Researcher: The target is a LOB domain-containing protein from Cuscuta: MGSDPTDQKHHPSTRDQEPSSSGPRSKGSKVCAACSHQRRKCGPNCPLAPYFPASKRRDFINAHKLFGIKNLTKSLASIDEEYRDDFMLSVIYQANARAADPVGGCRNTIRTLYSQLQCVISELEVVNQELAFYRSKYEDMKLATAAAFDQQAQPGEGFSWLNSSQVSSHTQDLSRQDTQLSLL

The starting design is a 92-residue minibinder: MSEEEEEEKRKERKAEKIEVFSLAFRLAKEIAQNLAAIAIWIIIQKKSFYDDDDDDDDDDNNKLIIIAILFLRFIKAIEKYYLNESLKELFR

Computed backbone of the complex, before any changes:
Amino acid sequence: MGSDPTDQKHHPSTRDQEPSSSGPRSKGSKVCAACSHQRRKCGPNCPLAPYFPASKRRDFINAHKLFGIKNLTKSLASIDEEYRDDFMLSVIYQANARAADPVGGCRNTIRTLYSQLQCVISELEVVNQELAFYRSKYEDMKLATAAAFDQQAQPGEGFSWLNSSQVSSHTQDLSRQDTQLSLL
Amino acid sequence: MSEEEEEEKRKERKAEKIEVFSLAFRLAKEIAQNLAAIAIWIIIQKKSFYDDDDDDDDDDNNKLIIIAILFLRFIKAIEKYYLNESLKELFR
């Protein structure tokens, strides 16, 4: 049976009987959920501590249940440090999805999201068609305005004496130059 | 049917396009996140079923994990660029 509980505790810092070292080790938030679960001291180089702080014990339990702490630690160590945060985010995401839906996990979530995405894509196509309609209407108005200006200007040809090109500062003279408007 | 009314409707359609497109990107990003999570899960479980002594498969499996992560980063980057460009166009 073994060991014991001592009931007398509370402020007996006096005599010598302190039961074993059940005193606070330090700030409880320093031991990550993974090391707490294993009953180990959490060192400063613990590879799981950044991802499973004590406040995220639920995430750790879910990930441990789905993957196993040995496999997580081995997989994390084998990945370049640059990708480790993204890797663990994905691990935690899957573990939480499996905890919420033990049979389907992420599969049912994907099915629902895909159906929603198809609806939104259809809505986007409608909005794009409406924008194309308004854009076409605006371009037709610009063409009608340009045609009205051409009718007020002499509709024949560009008379260079009407063109005032000698007075313009540097506007290209298009009636005497080549007619290809290669430039804009 | 006035020109002011048509201009306001066009601006409303532009704002709706940005909103709907942003929602589509968020849904696609969530799908990509779920797909990457499934792929990574399969790779980790594959290691669990096979013996620890086979090191060559670990290198290929790690490359597959990194590819899934890079795909997620790419989707997030595209979403950020499209959102920024859509906001610039809306306020022009």

Where do they meet?

Modeller: The binder's first helix follows a long target helix from C106 to beyond Y134, then reaches target F67 and N71. Its second helix covers target S78 to F87. These structures, and every effect on binding, come from computation rather than experiment.

Researcher: In the first trial, does K47->Q/I66->P make the binder stick better?

Modeller: No, predicted binding is worse, so the start stays. Binder residue 47 only grazes the target either way. I66 packs against target Y83, whereas proline makes no steady contact, and binder N62 loses its hydrogen bond to the target S78 backbone. Proline may distort the second helix.

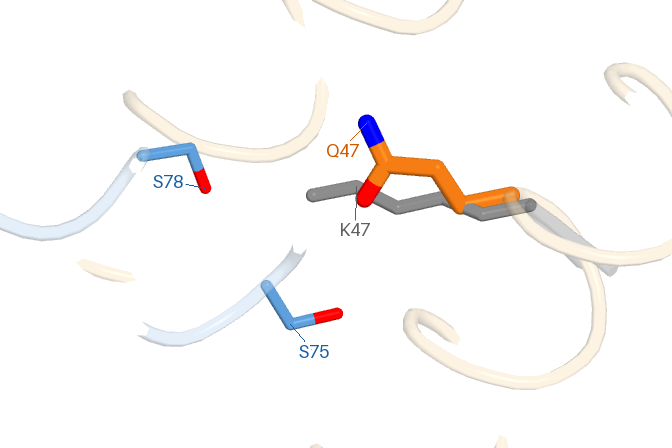
K47->Q beside target S75 and S78, with the old side chain gray, the new one orange and target residues blue. These views use one predicted model apiece and draw its polar contacts as dashes; some don't hold up in repeat predictions, and the text doesn't count them.

Researcher: Does the I38->K/R73->K variant bind less well than the best design so far?

Modeller: Yes, far less well in the prediction, with no reliable placement, so it is dropped. Binder I38 rests on target C106, and R73 forms salt bridges with target E82 and D86. Lysine at 38 might be repelled by nearby target R107, but neither mutation is isolated.

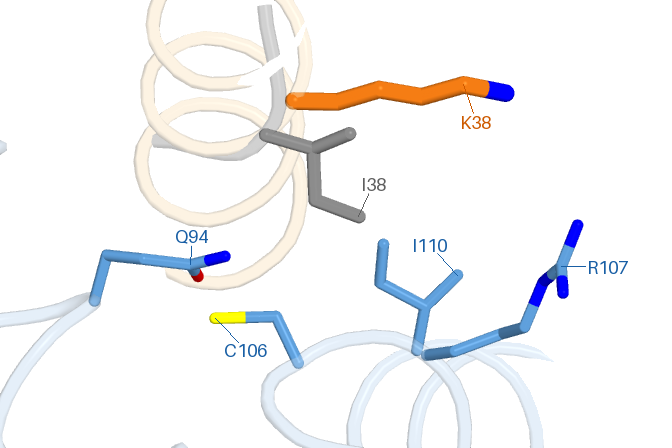
I38->K, overlaid on the earlier pose, with target Q94, C106, R107 and I110.

Researcher: Would E6->V/V20->I/W41->E disrupt binding?

Modeller: No, it enhances predicted binding and becomes the best design so far. Binder V6 trades a salt bridge with target K137 for packing against Y134, K137, Y138 and M141, a largely nonpolar patch. I20 still touches target E123 and L124. E41 keeps tryptophan's packing partners, adding a hydrogen bond to target Q94 and a salt bridge with target R98. Any of the three could contribute.

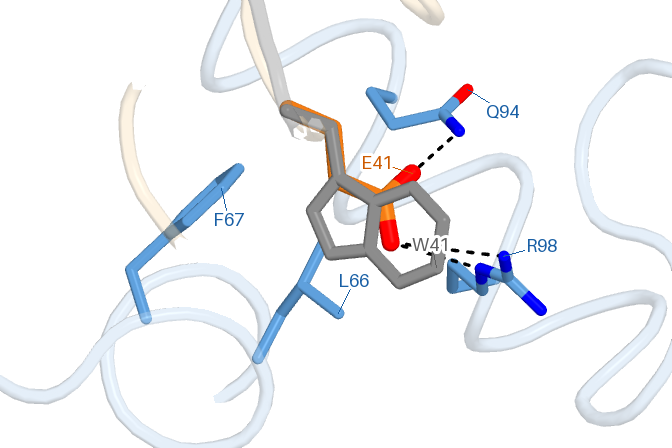
W41->E among target L66, F67, Q94 and R98.

Researcher: Does I20->L/K47->I/I66->Y tighten binding?

Modeller: No, predicted binding stays roughly where it was, and the mutations are not kept. Binder L20 adds target V120, while Y66 keeps target Y83 and hydrogen-bonds to the target D80 backbone. Isoleucine at 47 cannot make the hydrogen bond that lysine now has with target S78. Gains and losses may cancel.

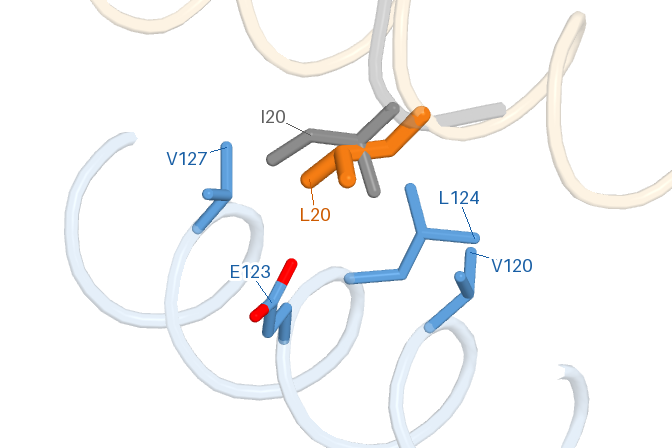
I20->L with target V120, E123, L124 and V127.

Researcher: Is R13->K/I38->E/R73->N a weaker binder than the best design so far?

Modeller: No, it is predicted to bind about as well, and is set aside. Binder K13 preserves the salt bridge with target E130. E38 hydrogen-bonds to the target backbone at C106 and R107. N73 replaces two salt bridges with a hydrogen bond to target D86, suggesting those bridges are dispensable here.

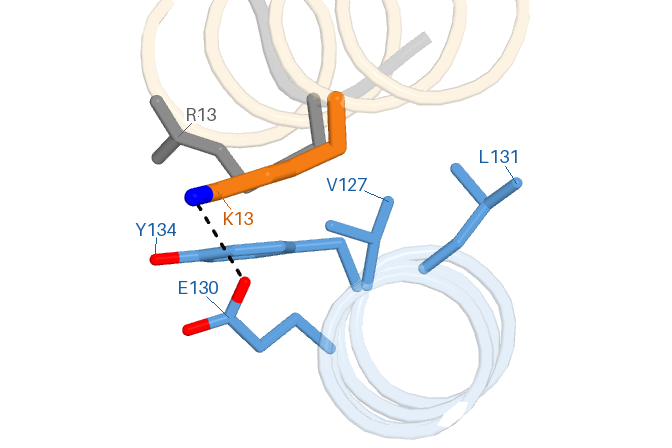
R13->K with target V127, E130, L131 and Y134.

Researcher: Would L35->E/K47->M disrupt binding?

Modeller: Yes, predicted binding is severely disrupted, with no dependable pose, and both are dropped. Binder L35 lies against target I110, where a charge would probably be costly to bury. Methionine also cannot replace the hydrogen bond from binder K47 to target S78.

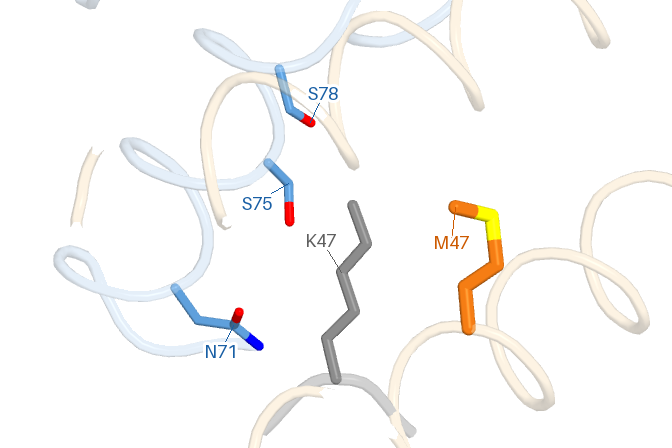
K47->M, overlaid on the earlier pose, near target N71, S75 and S78.

Researcher: Does E3->L/K47->M make the binder stick better?

Modeller: No, computed binding hardly moves, so neither is kept. Binder L3 adds target Y138 to its contact with M141, and M47 only brushes target S75 and S78. Since methionine is tolerated here, L35->E is the likelier cause of the previous trial's collapse.

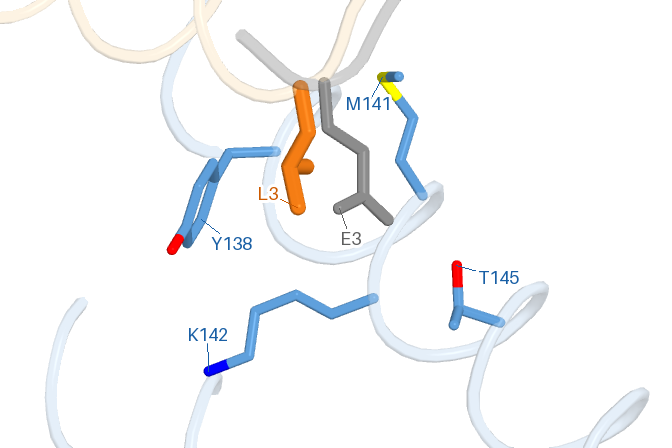
E3->L near target Y138, M141, K142 and T145.

Researcher: Does R10->Y/I66->V bind less well than the best design so far?

Modeller: No, it is expected to bind just as well, and is not adopted. Binder R10 sits near a like charge, target R135. Tyrosine hydrogen-bonds to that residue and packs against target L131 and Y134, though with no net benefit. Binder V66 still covers target Y83.

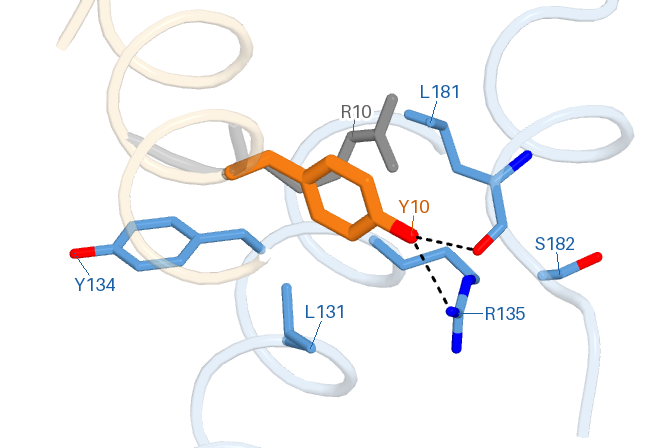
R10->Y, with the old binder overlaid on the new pose, near target L131, Y134, R135, L181 and S182.

Researcher: Would E16->R/A77->I disrupt binding?

Modeller: No, modelled binding looks undisturbed, and the best design so far stands. Binder E16 touches target V127 and lies near the like-charged E130. Arginine instead forms a salt bridge with target E123, perhaps too exposed to water to matter much. Binder residue 77 makes no lasting contact either way.

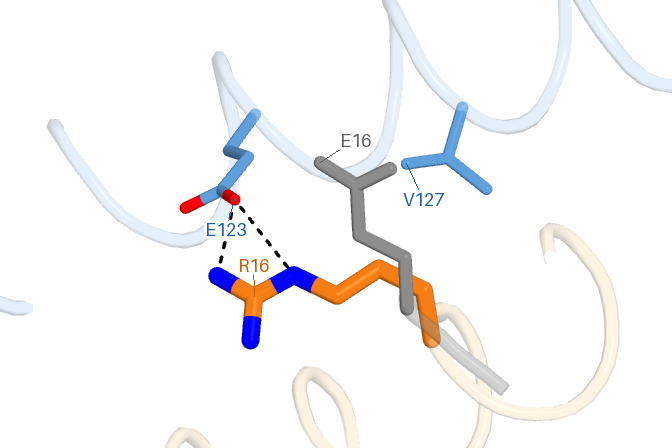
E16->R with target E123 and V127.

Researcher: Does M1->L/N62->D improve binding?

Modeller: No, predicted binding is about the same, so neither goes forward. Binder L1 settles against target K137, which methionine only skims. D62 keeps the packing on target S78 and I79 and one hydrogen bond to S78, but loses the one to its backbone, plausibly because aspartate lacks asparagine's donor group.

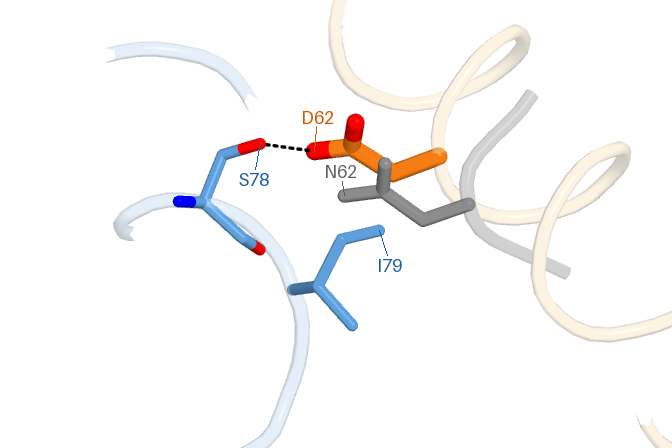
N62->D with target S78 and I79.

Researcher: Does L27->I/K47->R bind less well than the best design so far?

Modeller: No, the prediction is level, and neither is kept. Binder I27 holds target Q116 and L117 while exchanging V120 for L113, so it stays on the same hydrophobic stripe. R47 hydrogen-bonds to target S75 instead of S78. Both look like even trades.

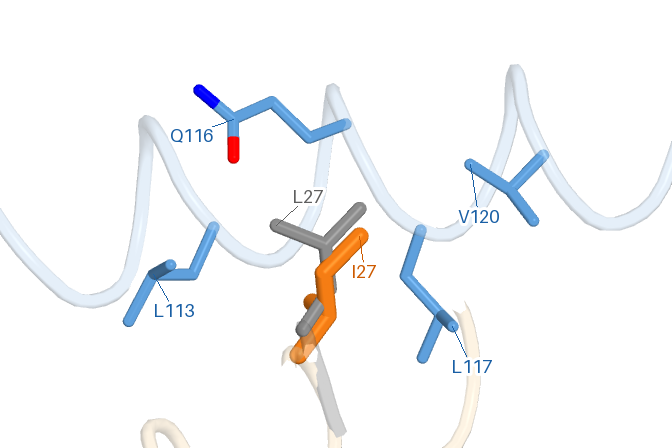
L27->I with target L113, Q116, L117 and V120.

Researcher: Would E3->D/K14->L/E30->L disrupt binding?

Modeller: No, predicted binding is essentially unchanged, and the set is left behind. Binder D3 still touches target M141, and L30 still touches target L113. L14 packs against target L131, but binder K17 loses that contact, so the added hydrophobicity may cover little new surface.

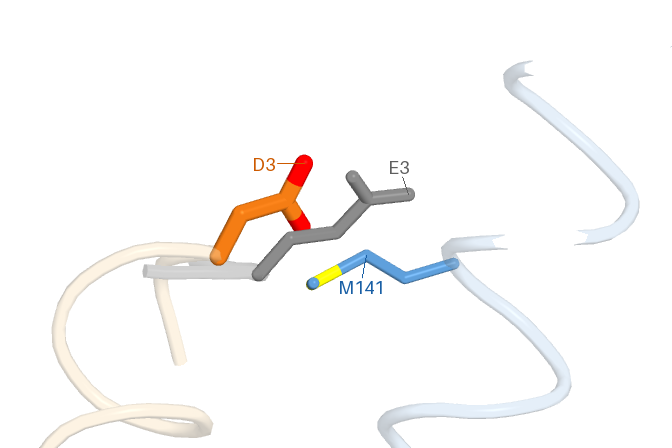
E3->D, with the old binder overlaid on the new pose, beside target M141.

Researcher: Does K9->L/I38->S/E41->N make the binder stick better?

Modeller: No, it makes predicted binding worse and is dropped. Binder L9 keeps target Y134, but the small S38 scarcely reaches target C106. N41 loses the contact with target L66, the hydrogen bond to Q94 and the salt bridge with R98. Thinner contact in this region may be responsible, but no single mutation can be blamed.

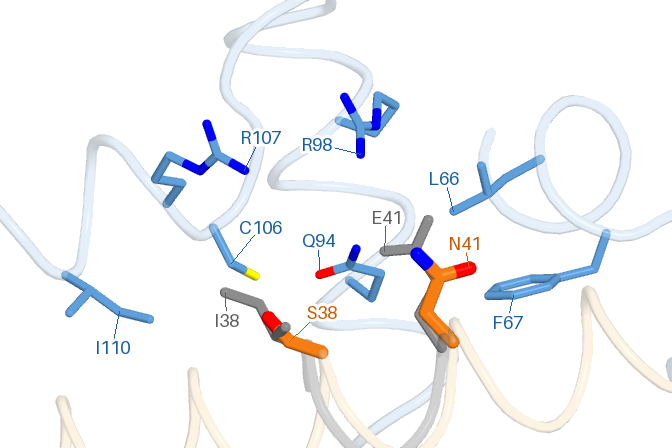
I38->S/E41->N with target L66, F67, Q94, R98, C106, R107 and I110.

Researcher: Does I31->L/N62->R bind less well than the best design so far?

Modeller: No, it is predicted to do about as well, and is not retained. Binder L31 keeps target L113 and swaps L117 for I110, another aliphatic partner. R62 gives up the hydrogen bonds to target S78 for a salt bridge with target D80, while still packing on S78 and I79.

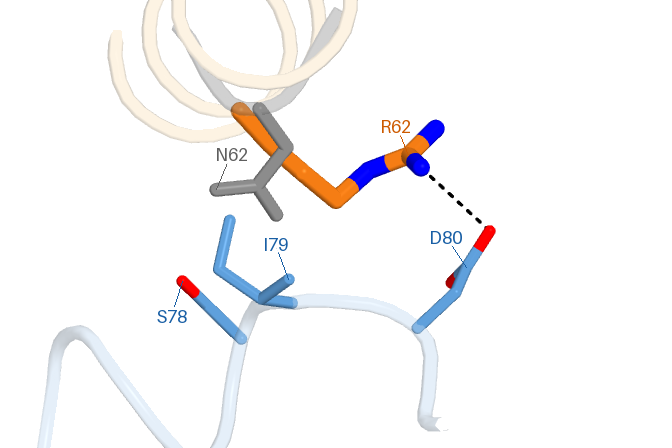
N62->R with target S78, I79 and D80.

Researcher: Would I20->K/I44->F disrupt binding?

Modeller: No, modelled binding holds steady, and the best design so far remains. Binder K20 lays its long chain against target L124 and V127 and pairs its charge with target E123. F44 keeps target F67 and F87 and spreads onto N71, L72 and S75. The extra bulk fits, without a net gain.

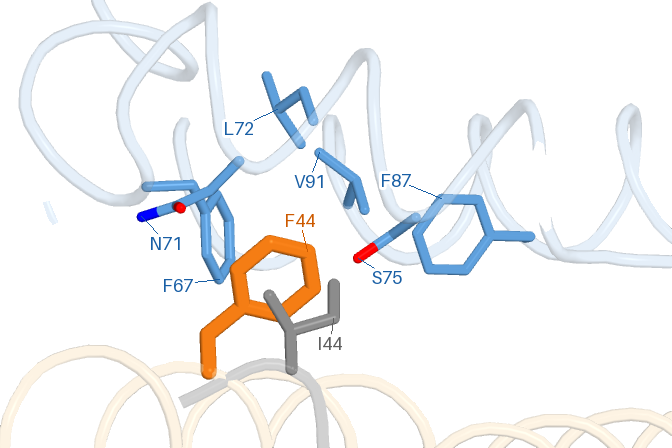
I44->F with target F67, N71, L72, S75, F87 and V91.

Researcher: Does E41->G/L72->Y make the binder stick better?

Modeller: Yes, predicted binding improves, and this becomes the best design so far. The contacts do not readily explain it: binder G41 loses its polar links to target Q94 and R98, and binder residue 72 has no steady target contact before or after. Binder I38 gains a backbone hydrogen bond to target Q94, and N34 regains target T109. Glycine may let the helix resettle, or tyrosine may act within the binder. Either way, the R98 salt bridge appears unnecessary.

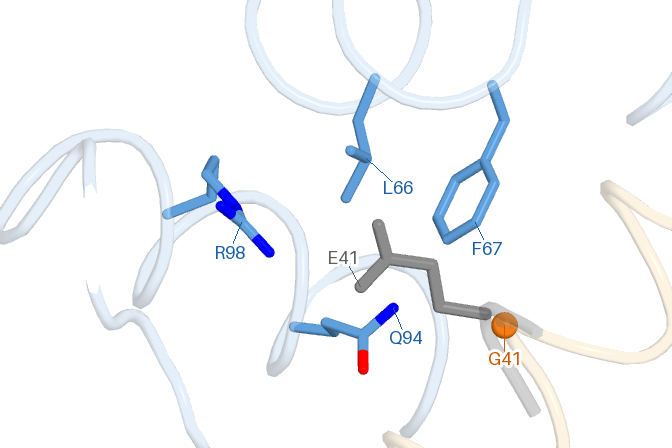
E41->G with target L66, F67, Q94 and R98.

Researcher: Does E3->A/L23->G/L27->F bind less well than the best design so far?

Modeller: Yes, predicted binding is far weaker, with no trustworthy pose, so it is dropped. Binder E3 now forms a salt bridge with target K142, L23 packs against target V120, and L27 against target Q116, L117 and V120. Glycine could leave a gap and weaken the helix, while phenylalanine could crowd the interface. Their effects cannot be separated.

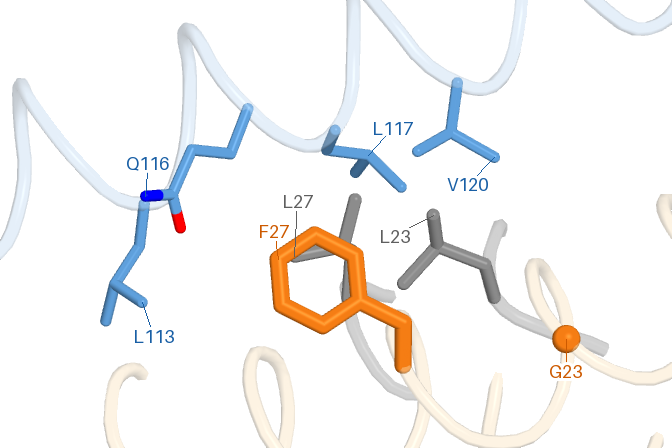
L23->G/L27->F with target L113, Q116, L117 and V120.

Researcher: Which design comes out best overall?

Modeller: The one carrying E6->V/V20->I/W41->G/L72->Y, which has a confidently modelled interface and is predicted to bind better than the start: MSEEEVEEKRKERKAEKIEIFSLAFRLAKEIAQNLAAIAIGIIIQKKSFYDDDDDDDDDDNNKLIIIAILFYRFIKAIEKYYLNESLKELFR

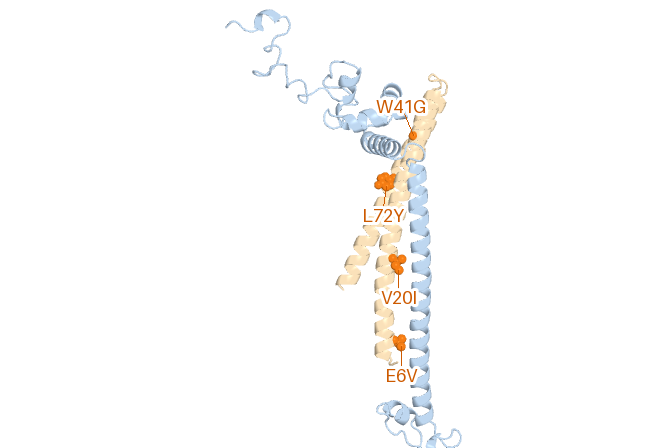
The whole final complex, target pale blue and binder pale orange, with side chains that differ from the start as orange spheres.

Researcher: What does this target want from a binder?

Modeller: The predictions favor aliphatic side chains at binder 23, 27, 31 and 35, along the target stripe of I110, L113, L117 and V120. Binder N34 hydrogen-bonds to target Y93, hydrophobic residues at binder 40, 44, 65, 66 and 69 cover target F67, I79, Y83 and F87, and a positive residue at binder 13 meets target E130.

They also favor V6 with I20, and G41 with Y72, though each arrives in a group of mutations. Binder positions 16, 20, 47 and 62 accept varied chemistry, and extra polar contacts are no guarantee of a gain.

With the same caution about grouped mutations, they argue against a charge at binder 35, proline at 66, lysine or serine at 38, and glycine at 23 together with phenylalanine at 27.